Substitutions in a minibinder against terminase

Terminase target: MSEISPKEFKAHVAKSKTYFNKAFSDVPEEKEDVKKAIVDQLAFATVNLQTLQEDIIENGPIVLFENGSQKMMRENPAQKSYVSVINRWTALVKELNGLLPKDVAPVEIDASEDIIKMFKGEK

Starting binder: DRFVERARQDPEFLMVSLLHLAIDAPKAAKEFRRRAREVKKAKDPEAAKEELLRFMRRELRRARSQ

Co-folded model of the target and the binder:
């Protein structure tokens, strides 16, 4: 099992907060309280995504479920949770971008859209 | 191996993985981006993608063990 300690979890959340605060530095000062609230949720969700990804990688998206003497294959609970958390994560990023001044381009997290296009083989 | 397969098929999974690389291993994330821009110029682009994803997995594992 790819479990992390409470101390490791807190450290990853802090790093994630630092990353997002810098990425959204163009959010106006008057919106700082709203930005902080969203970044706090986003950082927590980001670390949760990491944990869920490791579970899916280690155990697979389909796992053996045992109930007494019965055995069946079921969706990994981490896979189901991952889908839910990624949807919320995406919404939080959209909310943060909505705080930016209208003349500022939306933040693309780590230019990932550009990289994803390269990996899909799109010209 | 599950990482490489999933990241090739699932753009959101790749994006989240790159984000974690950028947060936990920023120098490795820079190297990943640099090499990603070279993938389409590679002699075998699909092999280059696979190798680059294996690099990402190794760096993510290294960063988590610290």
């Amino acid at each position: 099992m790819s479990e992390i300690s409470p101390k490791e979890f807190k450290a990853h959340v802090a790093k994630s907060k630092t990353y997002f605060n810098k990425a959204f530095s163009d959010v106006p000062e008057e919106k700082e309280d709203v930005k902080k609230a969203i970044v706090d949720q986003l950082a927590f969700a980001t670390v949760n995504l990491q944990t869920l990804q490791e579970d899916i990688i280690e155990n697979g998206p389909i796992v053996l479920f045992e109930n007494g003497s019965q055995k069946m294959m079921r969706e990994n609970p981490a896979q189901k949770s991952y889908v839910s958390v990624i949807n919320r994560w995406t919404a939080l990023v959209k909310e943060l971008n909505g705080l930016l001044p209208k003349d500022v381009a939306p933040v693309e997290i780590d230019a990932s859209e550009d990289i994803i296009k390269m990996f899909k083989g799109e010209k | 191996d599950r990482f490489v397969e999933r990241a090739r098929q699932d753009p959101e999974f790749l994006m989240v993985s790159l984000l974690h690389l950028a947060i936990d291993a920023p120098k490795a994330a820079k190297e990943f981006r640099r090499r990603a821009r070279e993938v389409k110029k590679a002699k075998d682009p699909e092999a280059a993608k696979e190798e680059l994803l294996r690099f990402m997995r190794r760096e993510l594992r290294r960063a988590r063990s610290q």

All structures and effects on binding reported here were computed, not measured.

1. The verdict on changing binder phenylalanine 3 to serine and methionine 15 to isoleucine was greatly reduced predicted binding. Ser3 still touched target Ile57, but Ile15 kept only Ile116 of the methionine's target partners, losing Trp89 and Ser112. The shorter, branched side chain may have lacked reach, although neither substitution was tested alone. The starting design remained the incumbent.

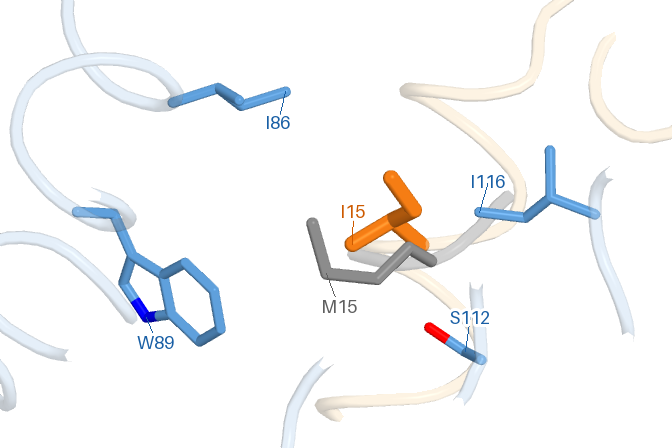
Methionine 15 to isoleucine near target Trp89, Ser112 and Ile116, with the old side chain gray, the new one orange and target residues blue. Only one of the repeated predictions is pictured each time, with dashes for its possible hydrogen bonds; some don't hold up in repeat predictions, and the text doesn't count them.

2. Changing lysine 49 to leucine and arginine 57 to leucine was computed to be roughly neutral, and the incumbent stayed. Leu49 lay against target Phe119 without the lysine's hydrogen bond to its backbone. Leu57 lost the salt bridge to target Glu54 and only grazed target Ile57. Neither polar link appeared essential in this mutant.

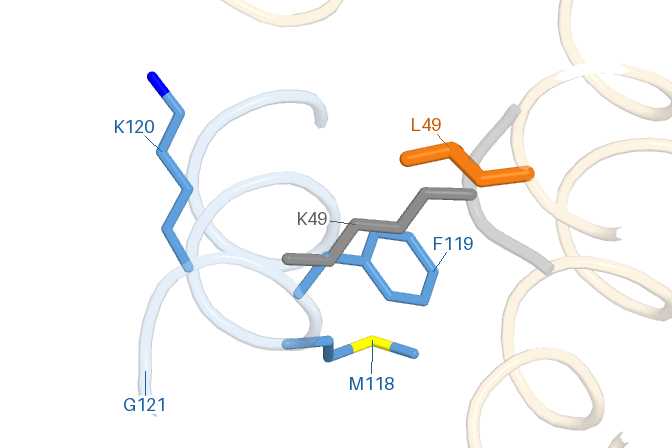
Lysine 49 to leucine beside target Met118, Phe119 and Lys120.

3. Arginine 6 to leucine was predicted to favor complex formation. A hydrogen bond to target Gln79 gave way to contact with target Ile56 and Ile57, suggesting that covering these nonpolar side chains was worth more to the binder's first helix. This mutant became the incumbent.

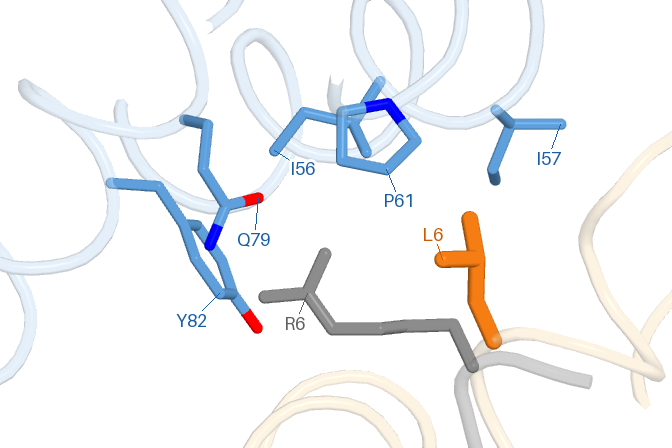
Arginine 6 to leucine near target Ile56, Ile57 and Gln79.

4. With valine 16 to isoleucine and arginine 57 to tryptophan, predicted binding went down sharply. Ile16 exchanged target Ile86 for Trp89, while Trp57 stayed against target Ile57 but could not form the salt bridge to Glu54. Either bulkier residue may have fitted poorly, and neither was kept.

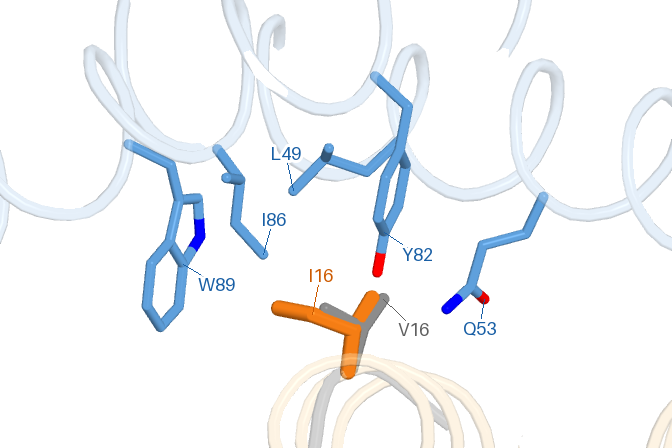
Valine 16 to isoleucine among target Leu49, Gln53, Ile86 and Trp89.

5. The verdict on lysine in place of arginine 34 was essentially unchanged predicted binding. Neither side chain held a steady contact with the target, and the charge was conserved, which probably explained the tolerance. The incumbent was retained.

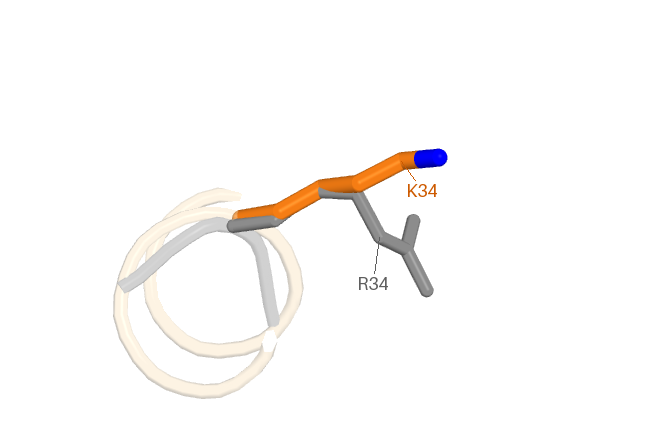
Arginine 34 to lysine, with no target residue near enough to draw.

6. Aspartate 24 to asparagine was modelled as a probably neutral change and was not adopted. The aspartate's hydrogen bond to target Gln50 was replaced by glancing contact with target His12, Lys15 and Gln50, so that bond seemed to contribute little.

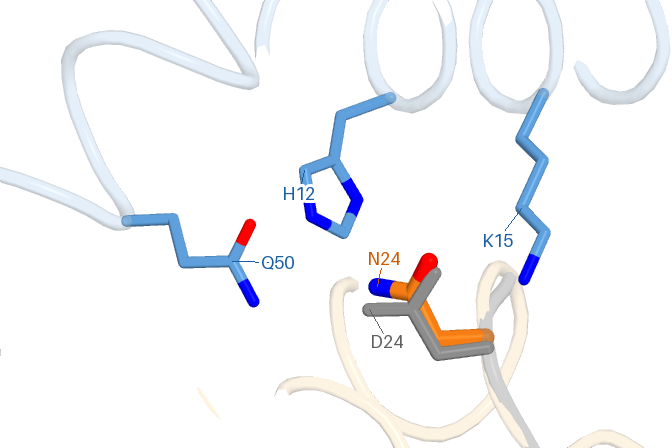
Aspartate 24 to asparagine near target His12, Lys15 and Gln50.

7. Valine 16 to methionine was expected to favor complex formation and was carried forward. From the binder's second helix, Met16 kept target Leu49 and Ile86, left Gln53 and reached Trp89. Its long, flexible side chain apparently suited this hydrophobic patch, spanning Ile86 and Trp89 as neither valine nor isoleucine had. Binder His20 also gained a hydrogen bond to target Gln53.

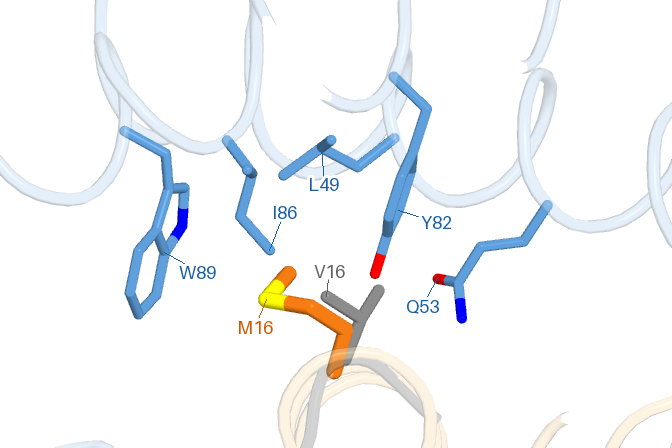
Valine 16 to methionine among target Leu49, Ile86 and Trp89.

8. With leucine 53 to valine, computed binding went down, and the leucine was retained. Both residues touched target Phe119 from the binder's fourth helix, so the contacts did not explain the decline. The smaller valine may have covered the ring less fully.

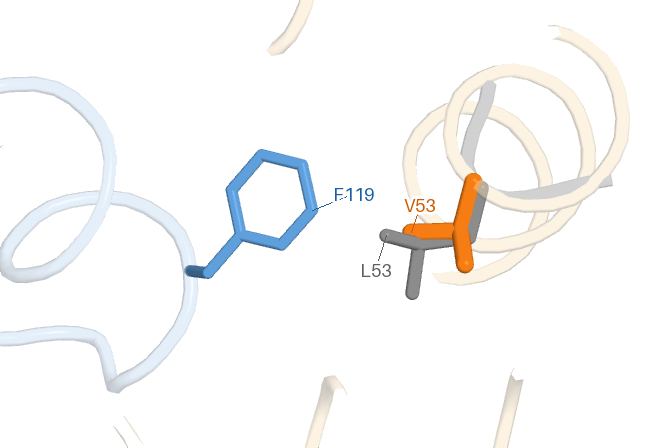
Leucine 53 to valine beside target Phe119.

9. The verdict on arginine 8 to isoleucine with arginine 57 to lysine was much weaker predicted binding, and both were discarded. Position 8 lost only a marginal contact with target Phe119. Lys57, despite its positive charge, held neither Glu54 nor Ile57 of the target. Arginine's longer reach may have mattered, but the pairing left this unresolved.

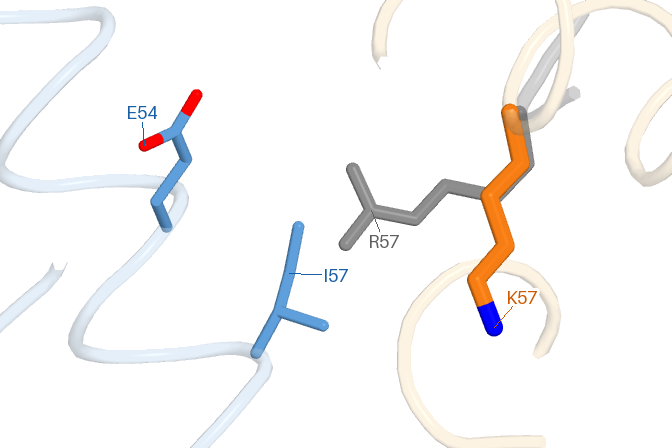
Arginine 57 to lysine near target Glu54 and Ile57.

10. Arginine 37 to valine was predicted to make little difference. Val37 rested on target Met118, which the arginine had only brushed, but this added nonpolar contact from the third helix brought no evident benefit. The incumbent stood.

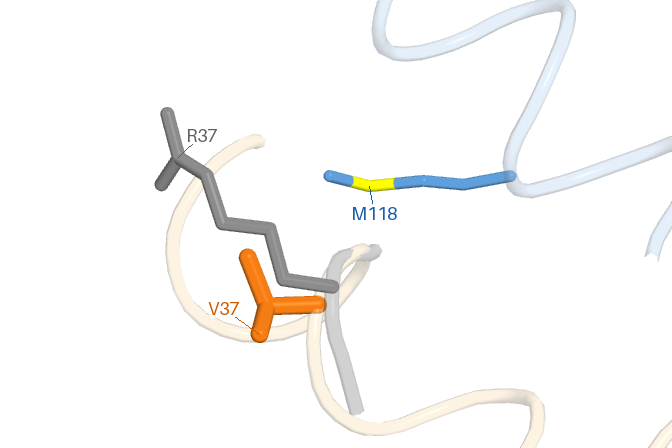
Arginine 37 to valine beside target Met118.

11. Arginine 2 to glycine was predicted to disfavor complex formation and was dropped. The arginine had hydrogen-bonded to the backbone of target Ile57 and Glu58 and lain against Ile57 and Gly60. Glycine scarcely reached Ile57, and binder Asp1 also lost contact with it, suggesting a loosened N-terminal loop.

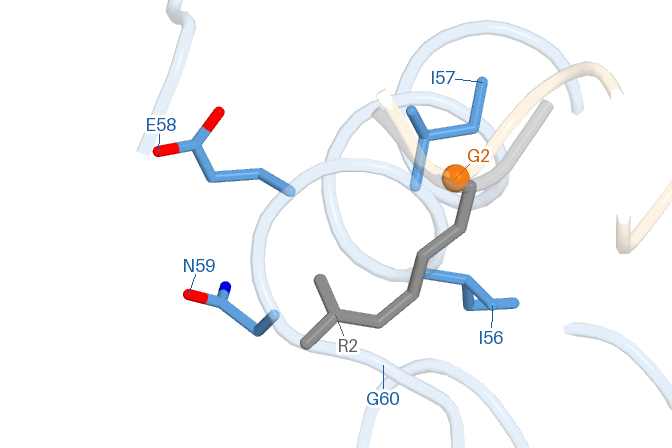
Arginine 2 to glycine near target Ile57, Glu58 and Gly60.

12. With arginine 2 to histidine and arginine 64 to histidine, modelled binding fell, leaving the incumbent in place. His2 made a backbone hydrogen bond to target Ile57 but none to Glu58. His64 touched target Ile4 and Glu54 but lost the bond to the backbone of target Ser2. Histidine may have been too short at either site.

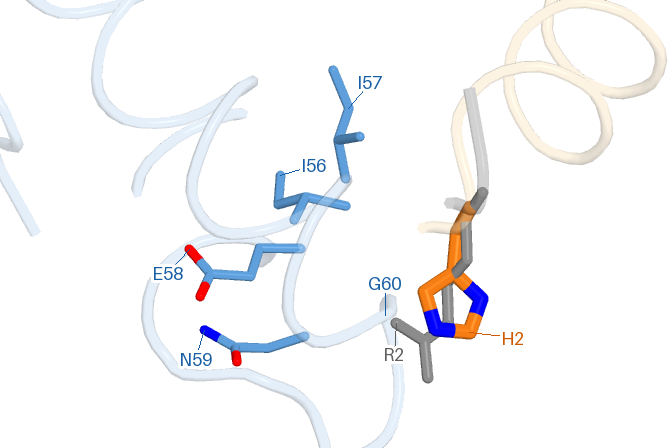
Arginine 2 to histidine near target Ile57, Glu58 and Gly60.

13. The verdict on phenylalanine 13 to methionine with arginine 57 to glutamate was a large loss of predicted binding. Met13 traded target Ile57 for Ile56 and Tyr82 and lost its backbone hydrogen bond to target Gln53. Binder Glu57 made no steady contact, possibly repelled by target Glu54. The effects were not separable, and neither substitution was kept.

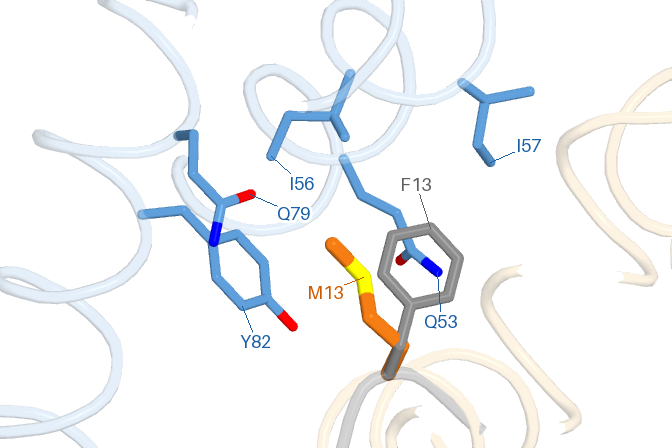
Phenylalanine 13 to methionine among target Gln53, Ile56, Ile57 and Tyr82.

14. Glutamate 12 to asparagine with histidine 20 to glutamine was computed to be about neutral and was not adopted. Asn12 stayed on target Ile86 and added a backbone hydrogen bond to target Tyr82. Gln20 kept target Gln50 but lost Thr46 and the bond to Gln53. Gains and losses may have cancelled.

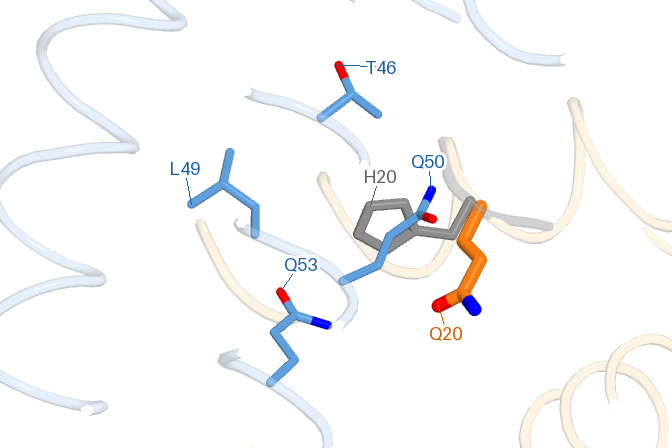
Histidine 20 to glutamine near target Thr46, Gln50 and Gln53.

15. Lysine 49 to tyrosine with arginine 57 to glutamine was expected to disfavor complex formation strongly. Tyr49 touched target Phe119 but lost the lysine's hydrogen bond to the backbone of target Met118, while Gln57 released target Glu54 and Ile57. Either loss on the fourth helix could have contributed, and the incumbent stayed.

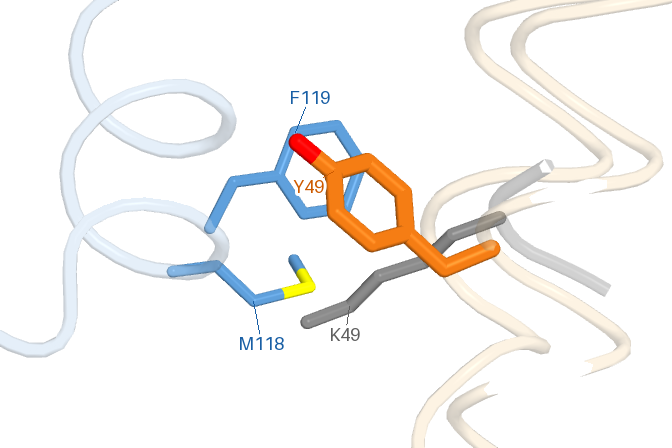
Lysine 49 to tyrosine beside target Met118 and Phe119.

16. With aspartate 1 to phenylalanine, predicted binding went down. Phe1 extended from target Ile57 to Gly60 and Pro61 and formed a backbone hydrogen bond with Ile57. However, binder Arg2 lost its bonds to target Ile57 and Glu58, so the ring may have displaced a more useful neighbor. The mutant was set aside.

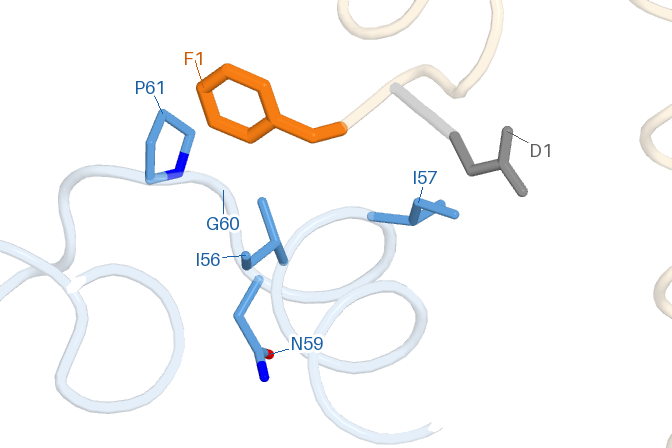
Aspartate 1 to phenylalanine near target Ile57, Gly60 and Pro61, with the old binder laid onto the new pose.

17. The verdict on leucine 14 to phenylalanine with aspartate 24 to asparagine was improved predicted binding, and both entered the incumbent. Phe14 added target Ile115 to Ile116 and Phe119, while Asn24 hydrogen-bonded to target His12 instead of Gln50. Broader hydrophobic coverage by the ring was a plausible cause, since Asn24 alone had been neutral, though in an earlier background.

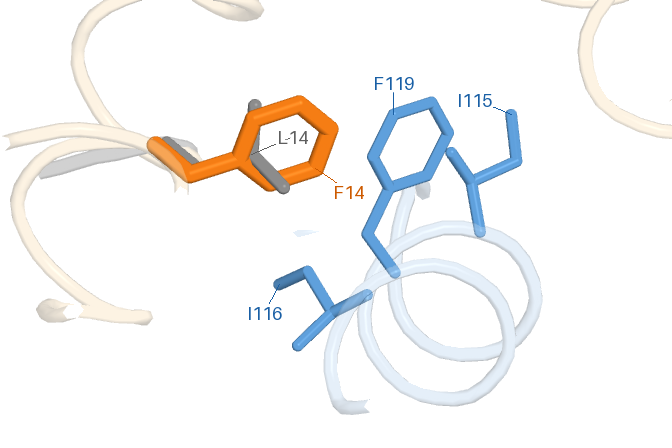
Leucine 14 to phenylalanine among target Ile115, Ile116 and Phe119.

18. Leucine 18 to aspartate was predicted to give a far worse binder and was rejected. The leucine had rested on target Ser112, but the mutant could not be placed reliably, so its contacts were unknown. A charge beside the target's hydrophobic C-terminal helix may have been costly to bury.

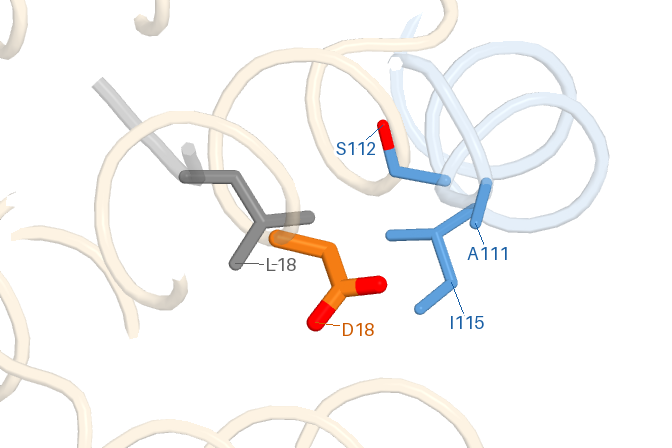
Leucine 18 to aspartate near target Ala111, Ser112 and Ile115, with the mutant laid onto the incumbent's pose.

19. Phenylalanine 14 to leucine with histidine 20 to asparagine was computed to disfavor complex formation. Leu14 gave up target Ile115. Asn20 hydrogen-bonded to target Gln50 but lost Thr46, Leu49 and the bond to Gln53. Both smaller residues covered less of the target, so either could have been responsible, and neither was kept.

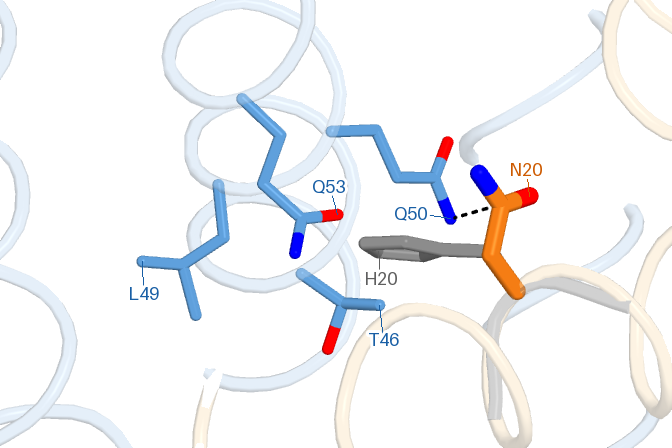
Histidine 20 to asparagine near target Thr46, Leu49, Gln50 and Gln53.

The best design was mutant 17, which carried arginine 6 to leucine, leucine 14 to phenylalanine, valine 16 to methionine and aspartate 24 to asparagine. Its interface was modelled with confidence, and its predicted binding was far better than that of the start.

Final binder: DRFVELARQDPEFFMMSLLHLAINAPKAAKEFRRRAREVKKAKDPEAAKEELLRFMRRELRRARSQ

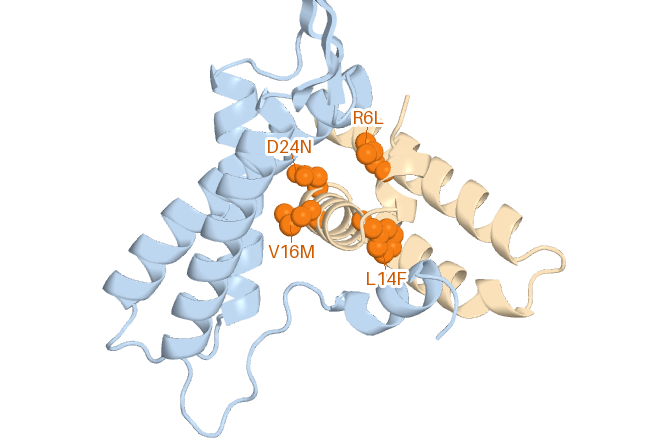
The final complex, with the target pale blue, the binder pale orange and side chains that differ from the start as orange spheres.

The predictions favored hydrophobic side chains with enough reach at three target patches. Binder Leu6, alongside Phe3 and Phe13, covered the target's Ile56 and Ile57 patch. Flexible methionines at binder positions 15 and 16, with Leu19, gathered around target Trp89. Binder Phe14 and Leu53 met the target helix bearing Ile115, Ile116 and Phe119. Among polar residues, the favored binder kept Arg2 against the backbone of target Ile57 and Glu58, His20 at target Gln53 and Arg57 at target Glu54, whereas binder positions 24, 34 and 37 tolerated the substitutions tried.

The predictions argued against aspartate at binder position 18, valine at 53, phenylalanine at 1 and removal of Arg2. Replacing Arg57 also looked risky, as most such mutants fared far worse. All carried a second substitution, however, and the one with leucine there was neutral, so the salt bridge itself was not shown to be required.